Mutating an antibody Fv against a yeast protease propeptide/inhibitor

The target is a protease propeptide/inhibitor from Saccharomycetales: MSQPSKSSFIFRCKESTGDEELSKLKQDVVGKGGTITHEYTLFKGFAATLPEDSVTALEEHPHIEAVEKDQEVKIQ

The starting Fv is: VH: EVQLVQSGPELKKPGASVKVSCKASGYSSTDLDMNWVRQAPGQGLEWMGWILSGGSRPTYADDFKGRFVFSLDTSVSTAYLQISSLKAEDTAVYYCERKQEPDNWGQGTLVTVSS VL: DIQVTQSPSSLSASVGDRVTITCITSTDVGYDLNWYQQKPGKVPKLLISGASSLQPGVPSRFSGSGSGTDFTLTISSLQPEDVATYYCLQIYGFLFTFGQGTKVEIK

A model of the two together, with the target as the first chain:
Amino acid sequence: MSQPSKSSFIFRCKESTGDEELSKLKQDVVGKGGTITHEYTLFKGFAATLPEDSVTALEEHPHIEAVEKDQEVKIQ
Amino acid sequence: EVQLVQSGPELKKPGASVKVSCKASGYSSTDLDMNWVRQAPGQGLEWMGWILSGGSRPTYADDFKGRFVFSLDTSVSTAYLQISSLKAEDTAVYYCERKQEPDNWGQGTLVTVSS
Amino acid sequence: DIQVTQSPSSLSASVGDRVTITCITSTDVGYDLNWYQQKPGKVPKLLISGASSLQPGVPSRFSGSGSGTDFTLTISSLQPEDVATYYCLQIYGFLFTFGQGTKVEIK
Repeated sequence: MSQPSKSSFIFRCKESTGDEELSKLKQDVVGKGGTITHEYTLFKGFAATLPEDSVTALEEHPHIEAVEKDQEVKIQ
Repeated sequence: EVQLVQSGPELKKPGASVKVSCKASGYSSTDLDMNWVRQAPGQGLEWMGWILSGGSRPTYADDFKGRFVFSLDTSVSTAYLQISSLKAEDTAVYYCERKQEPDNWGQGTLVTVSS
Repeated sequence: DIQVTQSPSSLSASVGDRVTITCITSTDVGYDLNWYQQKPGKVPKLLISGASSLQPGVPSRFSGSGSGTDFTLTISSLQPEDVATYYCLQIYGFLFTFGQGTKVEIK
């Protein structure tokens, strides 16, 4: 069986999230086969590509406030 | 150092279009994550939405879905707001804004729509 | 959409008075609320981020408190240069909402 395809997601973290916790969360995303593609300034958050079945566990993460699937598959 | 410089005031008739620019300058950066905020004369601030350079598409508040289009040109560090089918009630100052330390607001662009 | 109700809509106070402005959100936004000041004829300025974090250069007479649905901006001793309209902005998730604003004047 092939792995689920990766999609791009925007992760919104709670504004109370510290820098160390944010860094560890990004490491957890990478550990789940994700790639961090952008870090935002308008809110605490980041964009990442990862398999869709990996996202469900991250949505329950104590520092994640919301996740939205990014409809643009980024390349180029 | 970091500045957001918006295009000058516009006087338009109903039904026309306008494109407001917001140029970021003062340091090199490819990140153009940008809020857009409207303030009609004598009124409060309205959050219109944002556009993220690393995201897929802009996010619009409900009242701004349809005729309002955000875009970015990262090669010239510029964000754009386009308003089509202009109405008298679109008369307002339009701000671009970035949350940084310190926060940066553009100087505002007055768009006047006169019937 | 998260609704934000700011009160009062306006107030008039004397120099030295303690001023309190409130914002109530329709749903729990945690600490995801900012406060802005807009002086007459000027662009808005961020005062407080994340409910209580005072921005650099903002006088210590300004403070923010609250979480969840109830938030307060306090000016401990009103000064003439504090004449402005104050706005809260809830920044929960991906859709933000300004309060209606509070105009602060000196008697």

Every structure and binding outcome here is computed, and none has been measured.

Round 1 changes both the binder's heavy chain (HC) and its light chain (LC), each numbered sequentially. After HC D33→Y, HC L52→D and LC F94→Y, the binder is predicted to bind far more loosely. Originally, HC D33 hydrogen-bonds to target H38, HC L52 rests on target Y40 and F43, and LC F94 lies across target I10, R12 and A66 through E68. The mutant cannot be placed reliably, so the cost of a carboxylate against two aromatic rings is only a suspicion. The starting Fv remains the parent sequence, which changes only when a round improves on it.

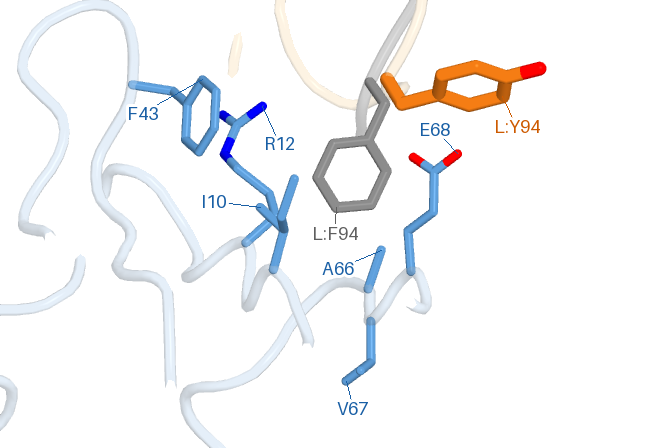
LC F94→Y overlaid on the parent pose, with the old side chain gray, the new one orange, and target residues including I10, R12 and F43 blue. In every panel, a dashed line is a polar contact in that particular model; the text follows the consensus of the predictions, so the two can differ.

In round 2, swap in HC L52→I, HC R57→I and LC F94→N, and the predicted binding ends up much weaker. Isoleucine cannot reproduce the hydrogen bond from HC R57 to target Q71, and asparagine offers the target strands much less nonpolar surface than LC F94. Either could matter, but the new contacts are uncertain.

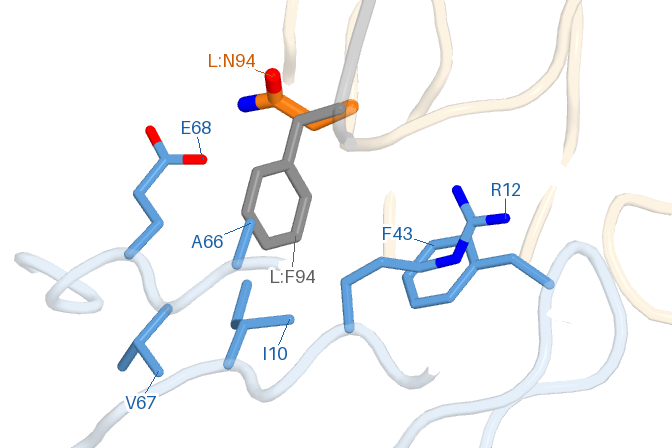
LC F94→N overlaid on the parent pose, near target I10, R12 and A66.

Round 3 combines HC G54→Y, HC R57→T and LC G93→T, and modelling places it far below the parent sequence. HC G54 only grazes the target, while the LC G93 backbone hydrogen-bonds to target R12 and E65. Replacing glycines can crowd or strain a loop, though there is no dependable pose to check this against.

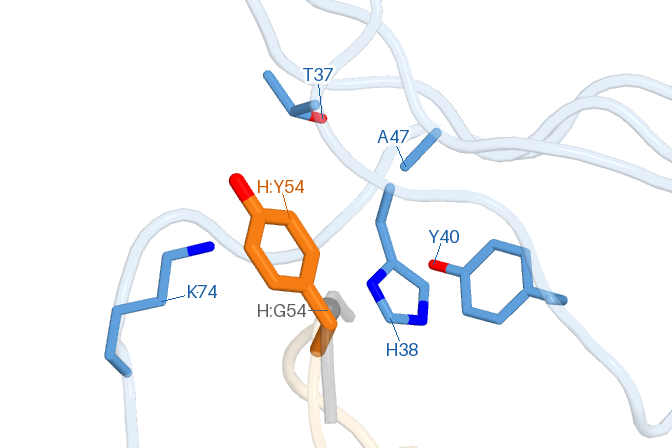
HC G54→Y with target T37, H38 and Y40.

In round 4, the combination of HC M34→V, G55→V and S56→Y appears beneficial to predicted binding. HC V55 now packs against target I10 and D70, where glycine made little contact. HC S56 had touched target D70 and bonded to the Q71 backbone; the tyrosine lies along D70, Q71 and E72, its own backbone bonding to D70. HC V34, like the methionine, only brushes target L42.

Nearby, HC D33 trades its bond to target H38 for packing on Y40, and the HC S53 and K99 backbones gain bonds to target Y40 and T41, respectively. Fuller packing by CDR-H2 is a plausible cause, although no mutation is isolated. All three enter the parent sequence.

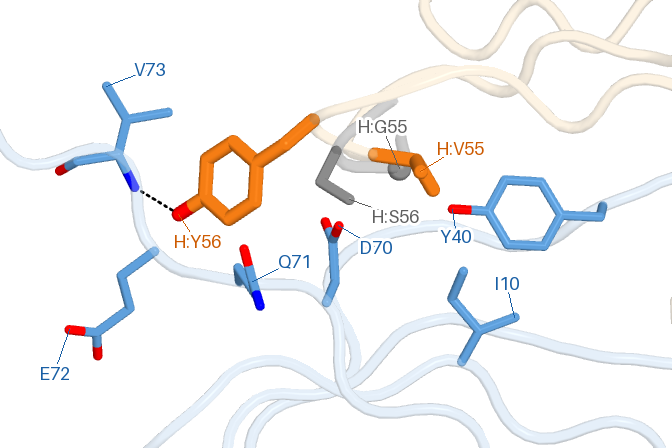
HC S56→Y and G55→V with target I10, D70, Q71 and E72.

In round 5, it seems that HC L52→M, HC Y56→I and LC G93→S, placed in this new parent, are strongly unfavorable to modelled binding. Methionine adds target L42 to the leucine's contacts, isoleucine loses target E72, and serine keeps the glycine's backbone bonds. Meanwhile HC D33 returns to target H38, and the recently gained bonds to target Y40 and T41 disappear, suggesting that this stretch sits less well.

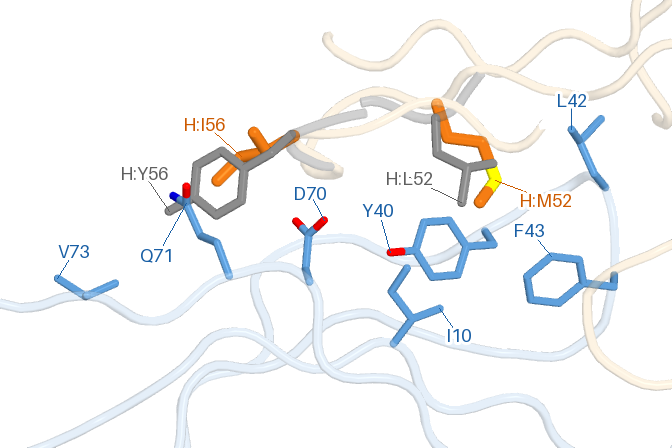
HC Y56→I and L52→M with target Y40, L42, F43 and D70.

After HC D31→K, W50→F and S53→K in round 6, the binder is expected to bind tighter. HC K53 keeps the backbone bond to target Y40 and adds packing against H38. HC F50 covers target L42 and F43 as tryptophan did. HC K31 gives up the aspartate's bond to the target E39 backbone and scarcely reaches that residue. Added positive charge may suit this acidic neighbor, but the three contributions cannot be separated. This becomes the parent sequence.

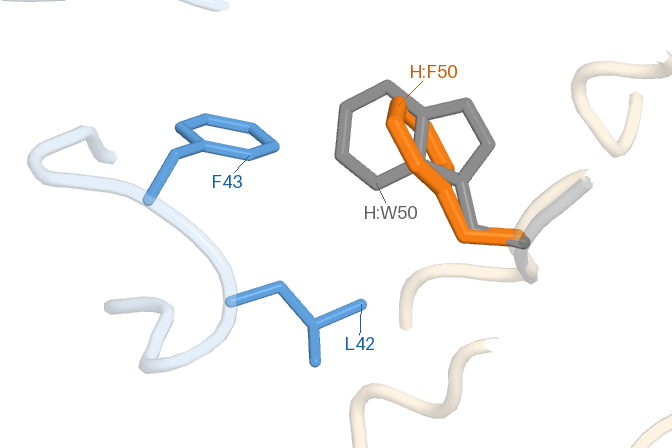
HC W50→F beside target L42 and F43.

Swap in HC K53→S, HC Y56→R and LC F94→N for round 7, and the Fv ends up a far weaker binder in the prediction. Gone are the lysine that leaned on target H38 and the ring that touched target I10, R12, F43, A66 and E68. No trustworthy pose emerges, as in the earlier round containing LC F94→N.

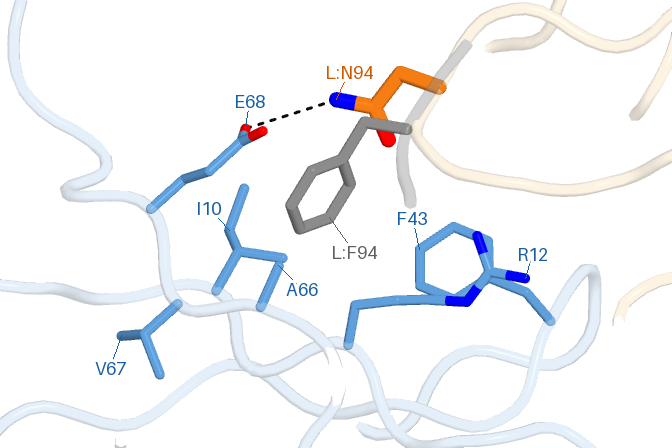
LC F94→N with target I10, R12, F43 and E68.

Computed against the target, round 8's HC N35→L, F50→V and Y56→A fall well below the parent sequence. HC L35 still meets target L42, and HC A56 retains the backbone bond to target D70. HC V50, however, loses target F43 and hardly reaches L42. LC F96 also loses target F43, and HC D33 stops packing against target T41. I would infer that the hydrophobic L42–F43 pair is left poorly covered.

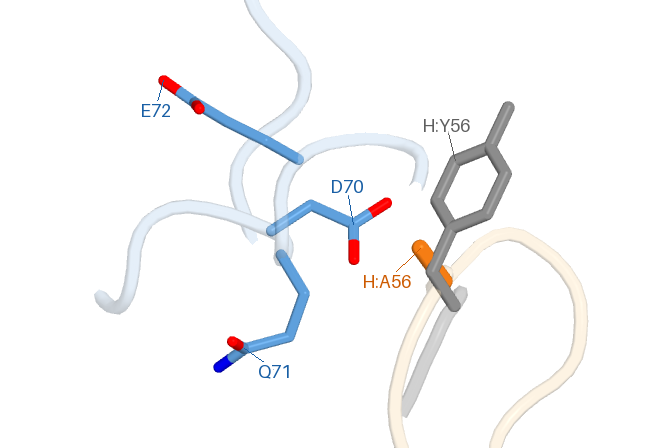
HC Y56→A with target D70, Q71 and E72.

Round 9, with HC D33→I, LC Y31→K and LC I91→N, appears highly detrimental to predicted binding. In the parent, HC D33 hydrogen-bonds to the target T41 side chain and the T41 and L42 backbone, which an isoleucine side chain cannot do. LC Y31 and I91 rest on target S16 and E15, respectively. The mutant's placement is too uncertain to say what survives.

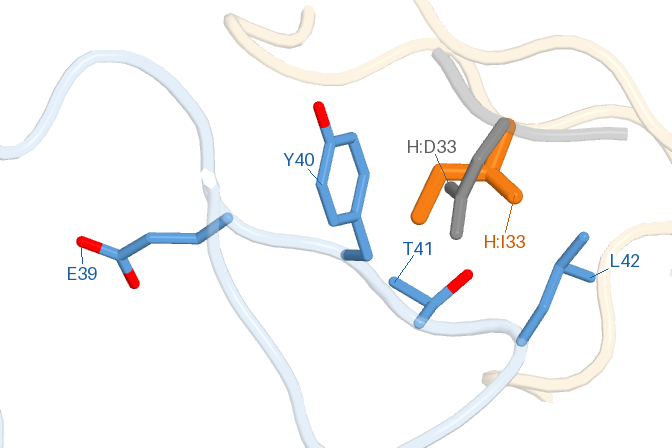
HC D33→I overlaid on the parent pose, beside target Y40, T41 and L42.

In round 10, it seems that HC Y27→D, HC N35→R and LC G93→A are very unfavorable to computed binding. HC position 27 makes no stable contact either way, HC R35 still touches target L42, and LC A93 keeps the backbone bonds. HC D33, though, loses its hold on target T41, perhaps disturbed by the nearby arginine. New bonds from HC R98 and Q100 to the target apparently do not compensate.

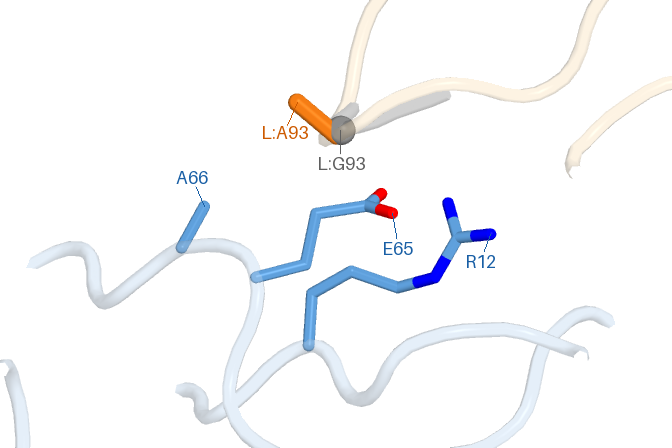
LC G93→A with target R12, E65 and A66.

After HC T30→I, L52→M and K99→A in round 11, predicted binding is much looser. HC position 30 stays off the interface, and HC A99 touches target L42 as lysine did. Methionine again adds target L42, while HC D33 bonds to target H38 and loses contacts with Y40 and T41. The echo of round 5 suggests that methionine displaces this segment, though it never appears alone.

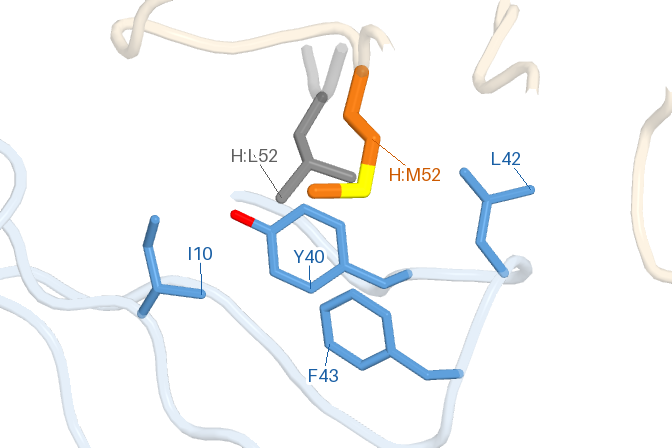
HC L52→M with target Y40, L42 and F43.

For round 12, swap in HC Y56→S, HC K99→L and LC D32→G, and the modelled binder ends up far weaker. HC S56 adds a hydrogen bond to target D70, and HC L99 keeps target L42. But glycine removes the LC D32 salt bridge to target R12 and its bond to the E15 backbone, and HC D33 again releases target T41. These losses probably outweigh any relief of repulsion between LC D32 and target E65.

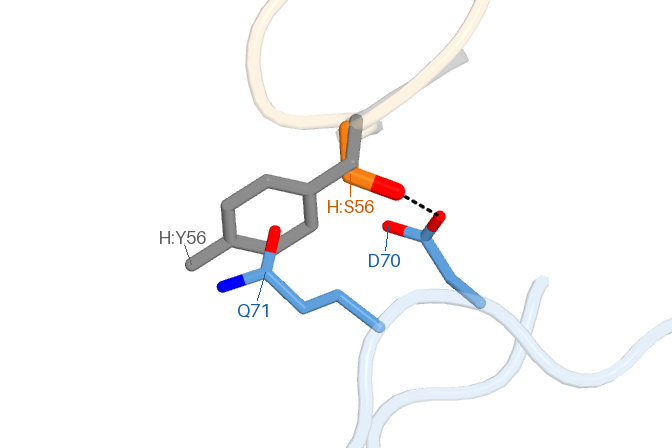
HC Y56→S with target D70 and Q71.

Round 13 brings HC R57→Y, LC F94→Y and LC F96→Y, and the calculation ranks it far below the parent sequence. HC R57 is only marginally in contact in the parent, whereas both LC phenylalanines meet target F43. Hydroxyls may be hard to accommodate in that nonpolar patch, but no reliable pose confirms it.

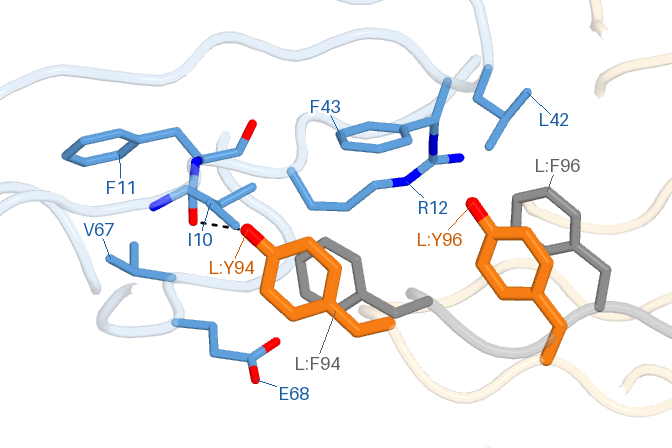
LC F94→Y and F96→Y with target I10, R12, L42 and F43.

Round 14's set of HC D33→S, HC Y56→K and LC I91→R appears severely detrimental to predicted binding. Serine lacks the reach and charge that HC D33 brings to target T41. Arginine puts positive charge at LC 91, whose backbone had bonded to the similarly charged target R12. With the pose unresolved, both explanations are tentative.

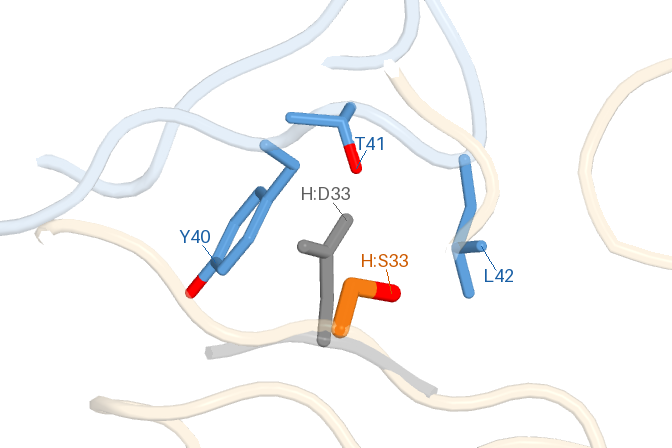
HC D33→S overlaid on the parent pose, beside target Y40, T41 and L42.

In round 15, it seems that HC D33→T, HC V34→S and LC F94→Y are strongly unfavorable to modelled binding. HC V34 contributes little contact, but the other mutations alter both the polar hold on target T41 and the ring over target I10 and F43. Again the complex cannot be modelled with confidence.

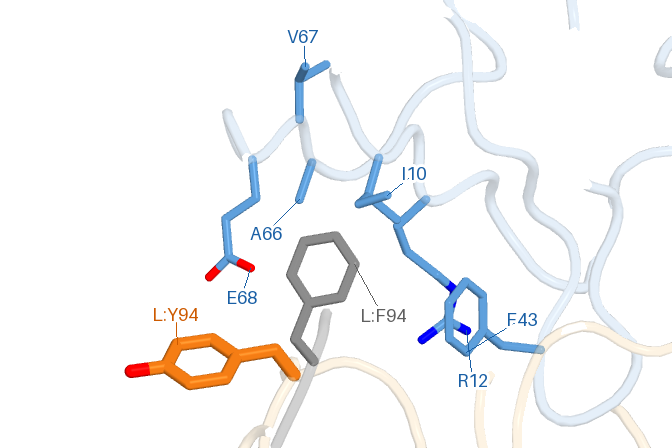
LC F94→Y overlaid on the parent pose, near target I10, F43 and E68.

The best design carries the mutations of rounds 4 and 6, HC D31→K, M34→V, W50→F, S53→K, G55→V and S56→Y, and is predicted to bind far better than the start: VH: EVQLVQSGPELKKPGASVKVSCKASGYSSTKLDVNWVRQAPGQGLEWMGFILKGVYRPTYADDFKGRFVFSLDTSVSTAYLQISSLKAEDTAVYYCERKQEPDNWGQGTLVTVSS VL: DIQVTQSPSSLSASVGDRVTITCITSTDVGYDLNWYQQKPGKVPKLLISGASSLQPGVPSRFSGSGSGTDFTLTISSLQPEDVATYYCLQIYGFLFTFGQGTKVEIK

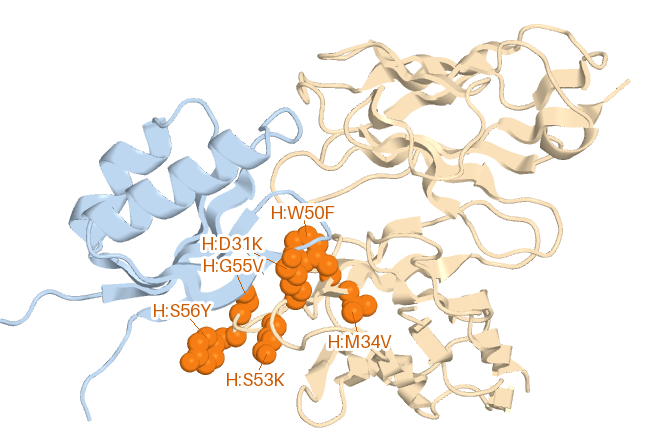
The final complex, with the target pale blue, the binder pale orange and the mutated side chains as orange spheres.

The predictions favor nonpolar cover for target I10, Y40, L42 and F43: an aromatic ring at HC 50, leucine at HC 52, valine at HC 55, and phenylalanines at LC 94 and 96. Around this core, they favor aspartate at HC 33 for the target T41 loop and at LC 32 for target R12. Backbone hydrogen bonds from HC K53, HC Y56, LC I91 and LC G93 secure the edges.

They argue most against replacing HC D33 or LC F94, since every such variant lacks a reliable pose. Shrinking HC 50 to valine, substituting HC L52 and enlarging LC G93 also accompany large predicted losses. Because the mutations always come in threes, each of these preferences remains an inference.